An arginine on a helix of the target lay where the two chains of an antibody Fv met, held by two heavy-chain glutamates and the light-chain backbone. The target was the 6-O-methylguanine DNA methyltransferase DNA binding domain protein from the Terrabacteria group. All structures and outcomes here were computed, and none was tested experimentally.

Target sequence: MDALMTFDESVYAAVRLIPRGRVATYGQIALLCGNPRASRAVGWALRRNPSPGAEIPCHRVVNREGRLAPAFAFGGPGAQRDLLEAEGVPFFADGRVDLKRCAWYGPKEGGSV

Starting Fv: VH: EVQLVESGGGLVQPGGSLRLSCAASGFTEGPDEFHWVRQAPGKGLEWVASIGEGGIFISYADSVKGRFTISADTSKNTAYLQMNSLRAEDTAVYYCAREPVTDKFYWGQGTLVTVSS VL: DIQMTQSPSSLSASVGDRVTITCRASQSVYDYLAWYQQKPGKAPKLLIYSADDLESGVPSRFSGSRSGTDFTLTISSLQPEDFATYYCQQYFSETLTFGQGTKVEIK

Co-folded model of the target and the binder:
């Protein structure tokens, strides 16, 4: 179907859709890309992103427990957290994102309420 | 000068435990994944467990789920494999492999685990 | 789990021969496929990553290709040092898997 789009490109397209103030899990992005068991490959795609933080909001992707990536891609320790807090994303005291309050499940989420 | 050094292998009785370590040195670039891959005598390669980006990604082969735990200490650039409830079929050379962001897959020389009465 | 069916399990060839080894994935792994060489008593060595990208320091006689879920490792002119077992590995899914291996013997 999308013979002209690589898996990485489909990941970037999906991540661009995450609204400010919301987060998605690697598994949710994998599901949106049609490959629900490919959360690891989503992580690789985000690490390969040539324009981190500026065009593709990679900082809005967290693991299934709400844990953040190590700081290398976002400009240092705490950078991903700072970006998410500036967007109003709620955190638990242990540093995990409170997914119940801000998880995004795809474009249909807003339309199916 | 990239090196991966496994340690902690040895002889253990069925039902016993071992903890393997994989110390990485000479890597200069960002986060990568550590993998444990084993090879039983005369057999092919079998993936065991992976840990990526300081614990963001963790996965296990079905044959070891619930018995093995992978972890990493990024400050020491070291991965660990805690192996509990060992069985004779776990006998193998255990390799540590590092799947780097820089497209360099590196392997250690392996550490032998023998599970035998 | 994604199964990797590798063929042949073994082959014999002469120095200078073109050798082809194939892997078929049970479902799409896109280009998330690697090829390894393992010599007796040694750890595996990466040859090809991303289906067709040659690892640094690997001789140019090695190449990889993909057609859908079918992947091919080619050695264009077999050399004596290419006696080894070769494995494919998908790294697309959460559960990584290897092919069963292909032993290449030099006549």
């Amino acid at each position: 179907m999308d013979a002209l789009m690589t898996f990485d490109e489909s990941v970037y397209a999906a991540v661009r859709l995450i609204p400010r103030g919301r987060v998605a899990t690697y598994g949710q992005i994998a599901l949106l890309c049609g490959n629900p068991r490919a959360s690891r490959a989503v992580g690789w795609a985000l690490r390969r992103n040539p324009s981190p933080g500026a065009e593709i909001p990679c900082h809005r992707v967290v693991n299934r427990e709400g844990r953040l990536a190590p700081a290398f891609a976002f400009g240092g320790p705490g950078a991903q957290r700072d970006l998410l807090e500036a967007e109003g994303v709620p955190f638990f005291a242990d540093g995990r994102v409170d997914l119940k309050r801000c998880a995004w499940y795809g474009p249909k989420e807003g339309g199916s309420v | 000068e990239v090196q991966l050094v496994e340690s902690g292998g040895g002889l253990v009785q069925p039902g016993g435990s071992l903890r393997l370590s994989c110390a990485a040195s000479g890597f200069t670039e960002g986060p990568d994944e550590f993998h444990w891959v084993r090879q039983a005598p005369g057999k092919g390669l079998e993936w065991v467990a992976s840990i990526g980006e300081g614990g963001i990604f963790i996965s296990y082969a079905d044959s070891v789920k619930g018995r093995f735990t992978i972890s990493a200490d990024t400050s020491k650039n070291t991965a660990y494999l805690q192996m509990n409830s060992l069985r004779a079929e776990d006998t193998a050379v255990y390799y540590c492999a590092r799947e780097p962001v820089t497209d360099k897959f590196y392997w250690g020389q392996g550490t032998l685990v023998t599970v035998s009465s | 789990d994604i199964q990797m069916t590798q063929s042949p399990s073994s082959l014999s060839a002469s120095v200078g021969d073109r050798v082809t080894i194939t892997c078929r994935a049970s479902q799409s792994v896109y280009d998330y496929l690697a090829w390894y060489q393992q010599k007796p008593g040694k750890a595996p060595k990466l040859l090809i990553y991303s289906a067709d990208d040659l690892e640094s320091g690997v001789p140019s006689r090695f190449s990889g290709s993909r057609s859908g879920t079918d992947f091919t490792l080619t050695i264009s002119s077999l050399q004596p040092e290419d006696f080894a077992t070769y494995y494919c590995q998908q790294y697309f899914s959460e559960t990584l898997t290897f092919g069963q291996g292909t032993k290449v013997e030099i006549k």

Numbering is sequential along each chain, and residues without a heavy-chain or light-chain label belong to the target. The arginine was Arg40, with Trp44 and Arg47 further along its helix. The heavy chain covered these and Tyr26, while the light chain lay over Phe7 and the loop from Asn35 to Ala38.

## Round 1: light-chain 92

The first change was valine in place of light-chain Phe92, whose ring rested against Phe7, Asn35, Ala38 and Ala41. Binding was expected to be weaker than that of the starting design, which remained the current lead. The variant could not be placed reliably on the target. Valine was probably too small to span that patch.

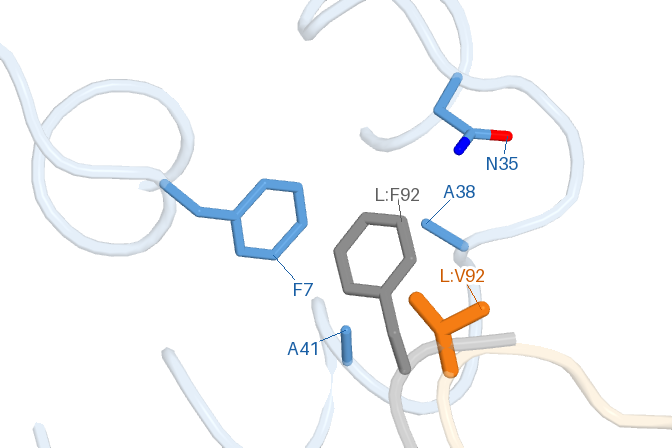
Valine (orange) in place of light-chain Phe92 (gray), with target Phe7, Asn35, Ala38 and Ala41 (blue). In every panel, a dashed line is a polar contact in that particular model; the description keeps to bonds found in a majority of the models.

## Round 2: light-chain 96

Tyrosine went in place of light-chain Leu96, which only grazed Arg40. The predicted outcome was about the same affinity, and leucine stayed. Tyrosine lay against Arg40 and hydrogen-bonded to it, and light-chain Tyr32 and Tyr91 gained contact with Trp44. Heavy-chain Glu53 lost its packing against Arg47, which may have offset these additions.

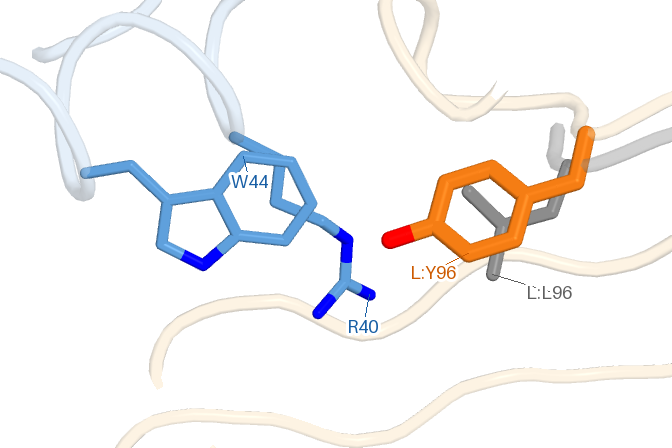
Tyrosine in place of light-chain Leu96, with target Arg40 and Trp44.

## Round 3: light-chain 94

Next came aspartate in place of light-chain Glu94, which engaged Arg37 through packing, a salt bridge and a backbone-to-backbone hydrogen bond. The variant was predicted to associate far more readily and became the current lead.

Aspartate gave up the salt bridge but kept the other Arg37 contacts, settled against Ala38 and Ser39, and hydrogen-bonded to the backbone of Ser39 and Arg40. Those two residues begin the helix, where exposed amide groups generally welcome a negative charge. The shorter side chain probably put its carboxylate just where it could cap them.

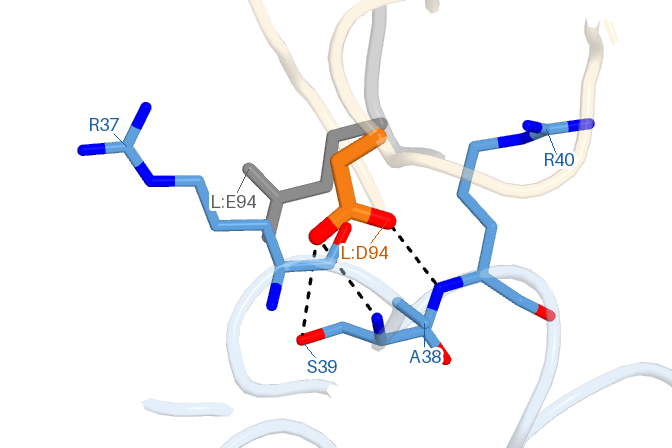
Aspartate in place of light-chain Glu94, with target Arg37 through Arg40.

## Round 4: light-chain 94

Valine was tried in place of light-chain Asp94, which touched the stretch from Arg37 to Arg40. With valine introduced, predicted affinity fell steeply, and aspartate stayed. No dependable binding arrangement emerged. Valine's side chain cannot accept hydrogen bonds, so it presumably left the helix end unsatisfied.

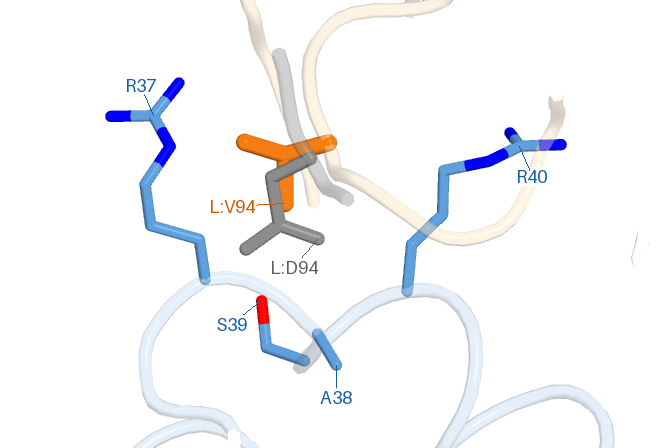
Valine in place of light-chain Asp94, with target Arg37 through Arg40.

## Round 5: heavy-chain 33

Aspartate went in place of heavy-chain Glu33, which in the current lead lay against Arg40 and Trp44, with a salt bridge to the first and a hydrogen bond to the second. The variant was modelled to bind better and was carried forward. Aspartate kept all these contacts and added a salt bridge to Arg47, while heavy-chain Phe57 picked up Gly43. The shorter acid seemed better placed to serve both arginines.

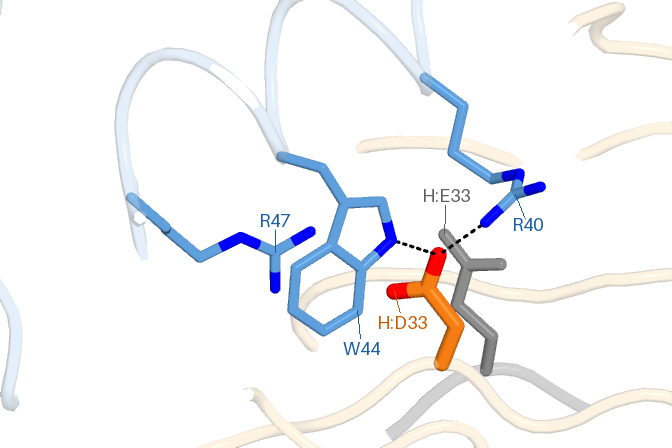
Aspartate in place of heavy-chain Glu33, with target Arg40, Trp44 and Arg47.

## Round 6: heavy-chain 56

This round put serine in place of heavy-chain Ile56, which leaned on Tyr26 and Arg67 and hydrogen-bonded through its backbone to Asn63. The change shifted computed binding unfavorably and was dropped. Serine only brushed Asn63, and heavy-chain Phe57 lost Gly43. Isoleucine's nonpolar bulk had probably helped seat the loop against Tyr26.

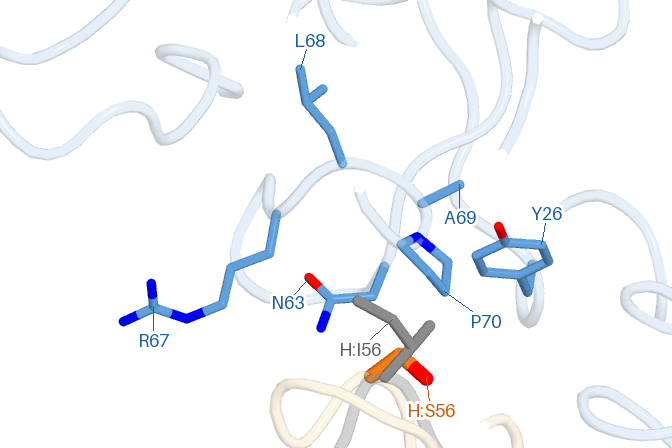
Serine in place of heavy-chain Ile56, with target residues including Tyr26, Asn63 and Arg67.

## Round 7: light-chain 94

Glutamate went in place of light-chain Asp94, the partner of the Ser39 and Arg40 backbone. Expected binding was far weaker than the current lead's, so aspartate remained. Glutamate now made only glancing contact with Arg37. Since the charge was unchanged, the extra methylene most likely spoiled the capping geometry.

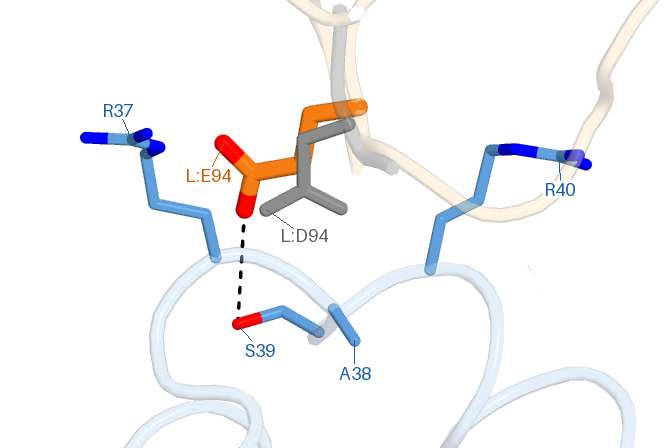
Glutamate in place of light-chain Asp94, with target Arg37 through Arg40.

## Round 8: light-chain 94 and 96

Two changes came together: asparagine in place of light-chain Asp94, which held the helix end, and alanine in place of light-chain Leu96, which skimmed Arg40. The prediction was a loss of affinity, and neither was kept.

Asparagine preserved the hydrogen bonds to the Ser39 and Arg40 backbone, alanine made no lasting contact, and heavy-chain Asp33 stopped packing against Arg40. The missing charge, the missing leucine bulk or both could have been responsible.

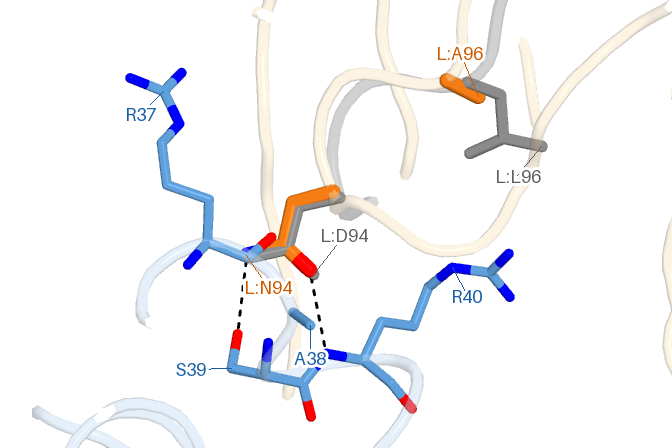
Asparagine and alanine in place of light-chain Asp94 and Leu96, with target Arg37 through Arg40.

## Round 9: light-chain 92

Isoleucine was tried in place of light-chain Phe92, which spanned Phe7, Asn35, Ala38 and Ala41. The variant was predicted to associate less readily and was set aside. Isoleucine reached only Phe7, although heavy-chain His35 now met Arg40 and light-chain Tyr30 met Thr6. Together with valine, this suggested that the patch suited a broad ring better than a branched aliphatic group.

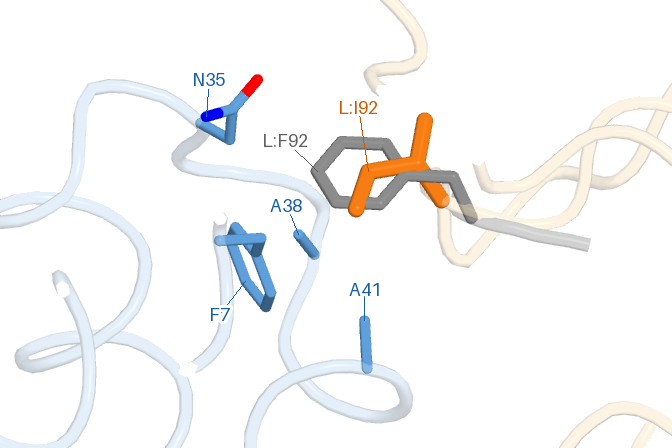
Isoleucine in place of light-chain Phe92, with target Phe7, Asn35, Ala38 and Ala41.

## Round 10: light-chain 94

Serine went in place of light-chain Asp94, which nestled along Arg37 to Arg40. Modelled affinity fell sharply, and the current lead stood. Serine scarcely reached Arg37 and Arg40, and heavy-chain Asp33 lost its Arg40 salt bridge and its packing against Arg40 and Trp44. A short, neutral hydroxyl apparently could not anchor the helix, and the effect spread to the other chain.

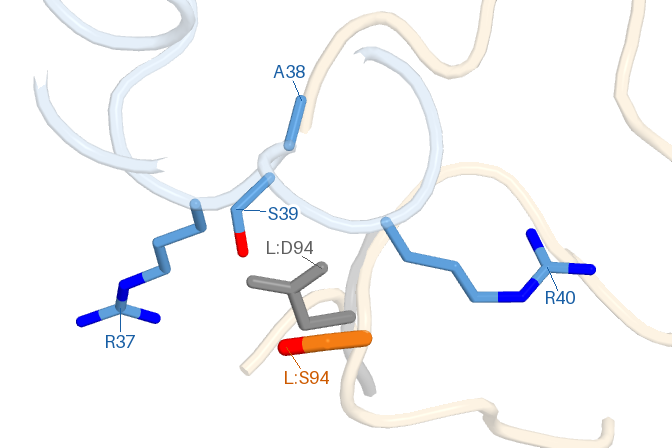
Serine in place of light-chain Asp94, with target Arg37 through Arg40.

## Round 11: heavy-chain 31

The change was glutamate in place of heavy-chain Pro31, by then only loosely touching Arg47, Pro70 and Phe72. This variant was predicted to bind better and became the current lead. Glutamate rested on Pro70 and hydrogen-bonded to Arg47 through its own backbone. No salt bridge appeared, so the benefit may have come from freeing the loop of proline's constraint.

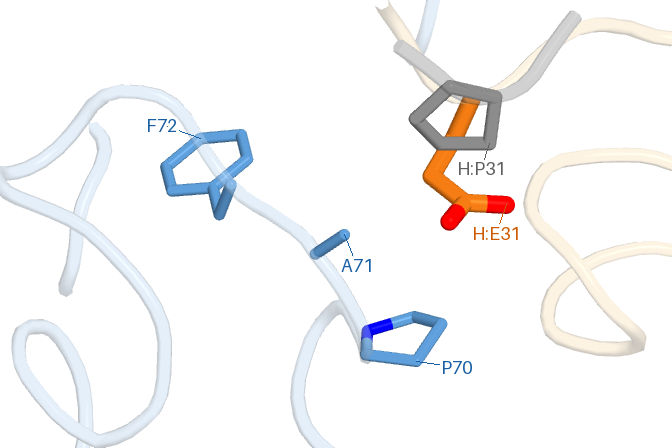
Glutamate in place of heavy-chain Pro31, with target Pro70, Ala71 and Phe72.

## Round 12: light-chain 94

Histidine came in place of light-chain Asp94, which was hydrogen-bonded to the first turn of the helix. It shifted predicted binding very unfavorably and was discarded. The complex was too uncertain for contacts to be read, but a bulkier, largely neutral ring seemed a poor substitute for a compact carboxylate.

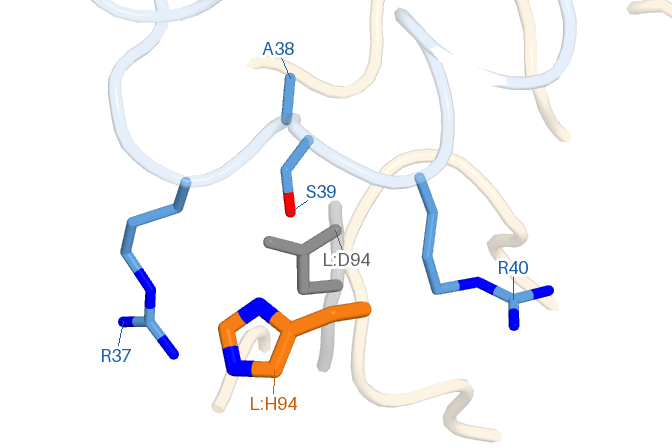
Histidine in place of light-chain Asp94, with target Arg37 through Arg40.

## Round 13: heavy-chain 53 and 102

Proline went in place of heavy-chain Glu53, which formed a salt bridge with Arg47, and serine in place of heavy-chain Thr102, which touched Trp44 and hydrogen-bonded to Arg48. Binding was expected to be on par with the current lead's, and the pair was not adopted.

Proline lay against Arg47 and Pro70, serine had no stable contact, and heavy-chain Ile56 lost Arg67 and Ala69. The contacts did not explain why these losses cost so little.

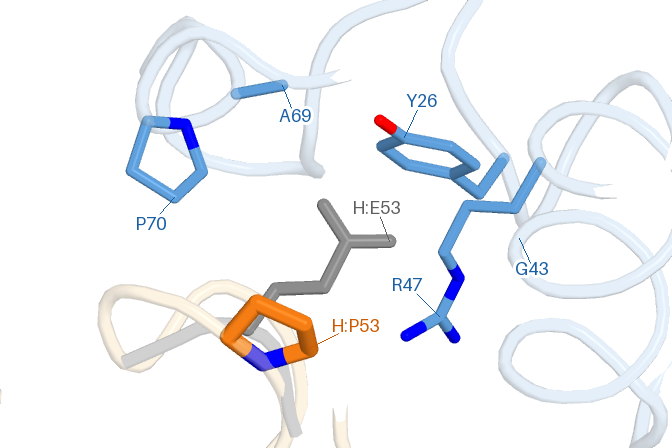
Proline in place of heavy-chain Glu53, with target residues including Tyr26, Arg47 and Pro70.

## Round 14: light-chain 94

Tyrosine was tried in place of light-chain Asp94, which fitted against Arg37, Ala38 and Ser39. The predicted outcome was a large loss of affinity, and aspartate was retained. The variant found no convincing position on the target. The large, uncharged ring probably could neither fit the helix end nor cap it.

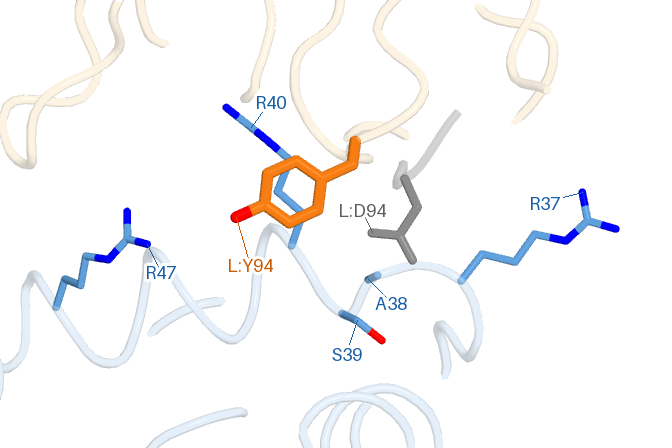
Tyrosine in place of light-chain Asp94, with target Arg37 through Arg40, and Arg47.

## Round 15: heavy-chain 57 and light-chain 91

Leucine went in place of heavy-chain Phe57, which covered Tyr26, Ser39, Arg40 and Gly43, and serine in place of light-chain Tyr91, whose backbone hydrogen-bonded to Arg40. The variant was computed to associate more readily, and both changes entered the current lead.

Leucine kept Tyr26 and Ser39, and serine kept the backbone bond. Heavy-chain Glu53 traded its packing against Arg47 for packing and a hydrogen bond with Tyr26. Smaller side chains may have let the loops resettle, though neither change could be credited alone.

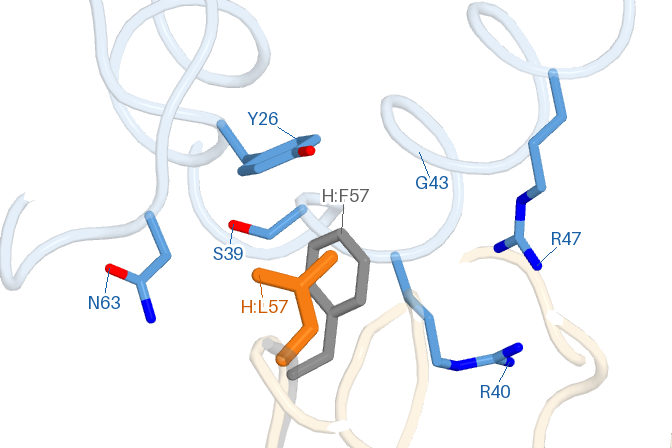
Leucine in place of heavy-chain Phe57, with target residues including Tyr26, Ser39, Arg40 and Gly43.

## Round 16: light-chain 93

Tryptophan went in place of light-chain Ser93, which lightly touched Arg37. Predicted affinity held roughly steady, and serine stayed. The indole lay along Asn35, Pro36, Arg37 and Ala38, and light-chain Tyr30 gained packing against Asn35. Light-chain Asp1 lost its salt bridge to Arg37, perhaps cancelling the benefit.

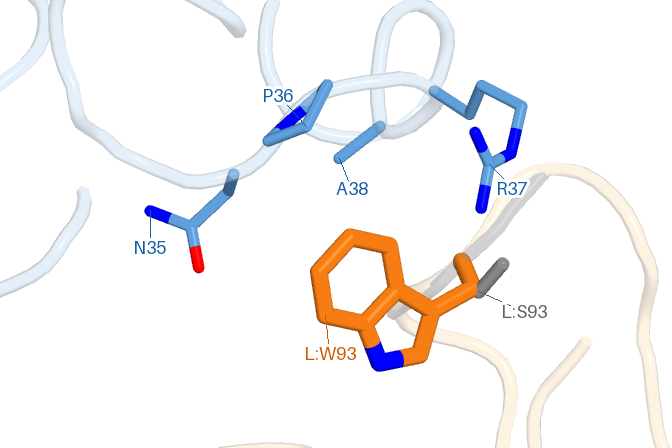
Tryptophan in place of light-chain Ser93, with target Asn35 through Ala38.

## Round 17: heavy-chain 100

Tyrosine was tried in place of heavy-chain Pro100, which had marginal contact with Trp44. The change left modelled binding about where it was and was not kept. Tyrosine's contact was equally marginal, suggesting that this position offered little access to the target.

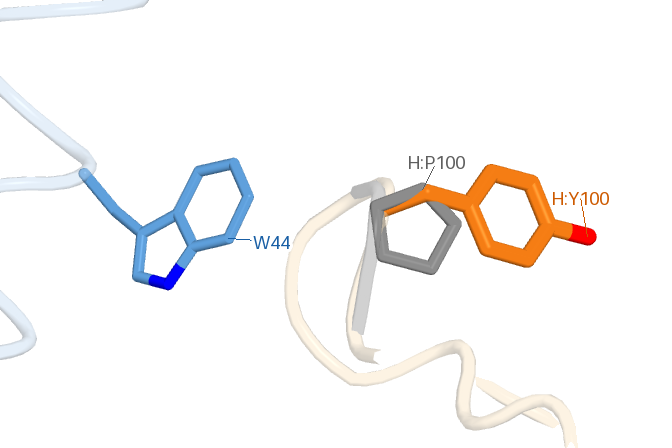
Tyrosine in place of heavy-chain Pro100, with target Trp44.

## What the target wanted

The best design was the one from round 15, predicted to bind far better than the start. It carried heavy-chain Glu31, Asp33 and Leu57, and light-chain Ser91 and Asp94.

Final Fv: VH: EVQLVESGGGLVQPGGSLRLSCAASGFTEGEDDFHWVRQAPGKGLEWVASIGEGGILISYADSVKGRFTISADTSKNTAYLQMNSLRAEDTAVYYCAREPVTDKFYWGQGTLVTVSS VL: DIQMTQSPSSLSASVGDRVTITCRASQSVYDYLAWYQQKPGKAPKLLIYSADDLESGVPSRFSGSRSGTDFTLTISSLQPEDFATYYCQQSFSDTLTFGQGTKVEIK

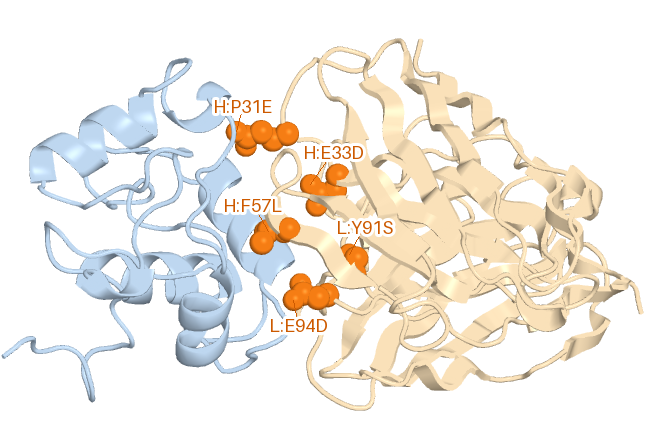
The whole final complex, with the target pale blue, the binder pale orange and the side chains that differ from the start as orange spheres.

Above all, the predictions favored aspartate at light-chain 94, apparently capping the helix at Ser39 and Arg40. They also favored aspartate at heavy-chain 33, engaging Arg40, Trp44 and Arg47. Flanking this polar center, they preferred an aromatic ring at light-chain 92 against Phe7 and its neighbors, and nonpolar bulk at heavy-chain 56 against Tyr26. Glutamate was favored over proline at heavy-chain 31, as was the smaller pair of heavy-chain Leu57 and light-chain Ser91 over the original aromatics.

The predictions argued against a longer acid or a neutral residue at light-chain 94, and against shrinking light-chain 92 or heavy-chain 56. Adding aromatic rings at light-chain 93 or 96 or heavy-chain 100 brought no clear computed gain. Short, well-placed acids along the arginine-bearing helix did more for predicted binding than extra bulk.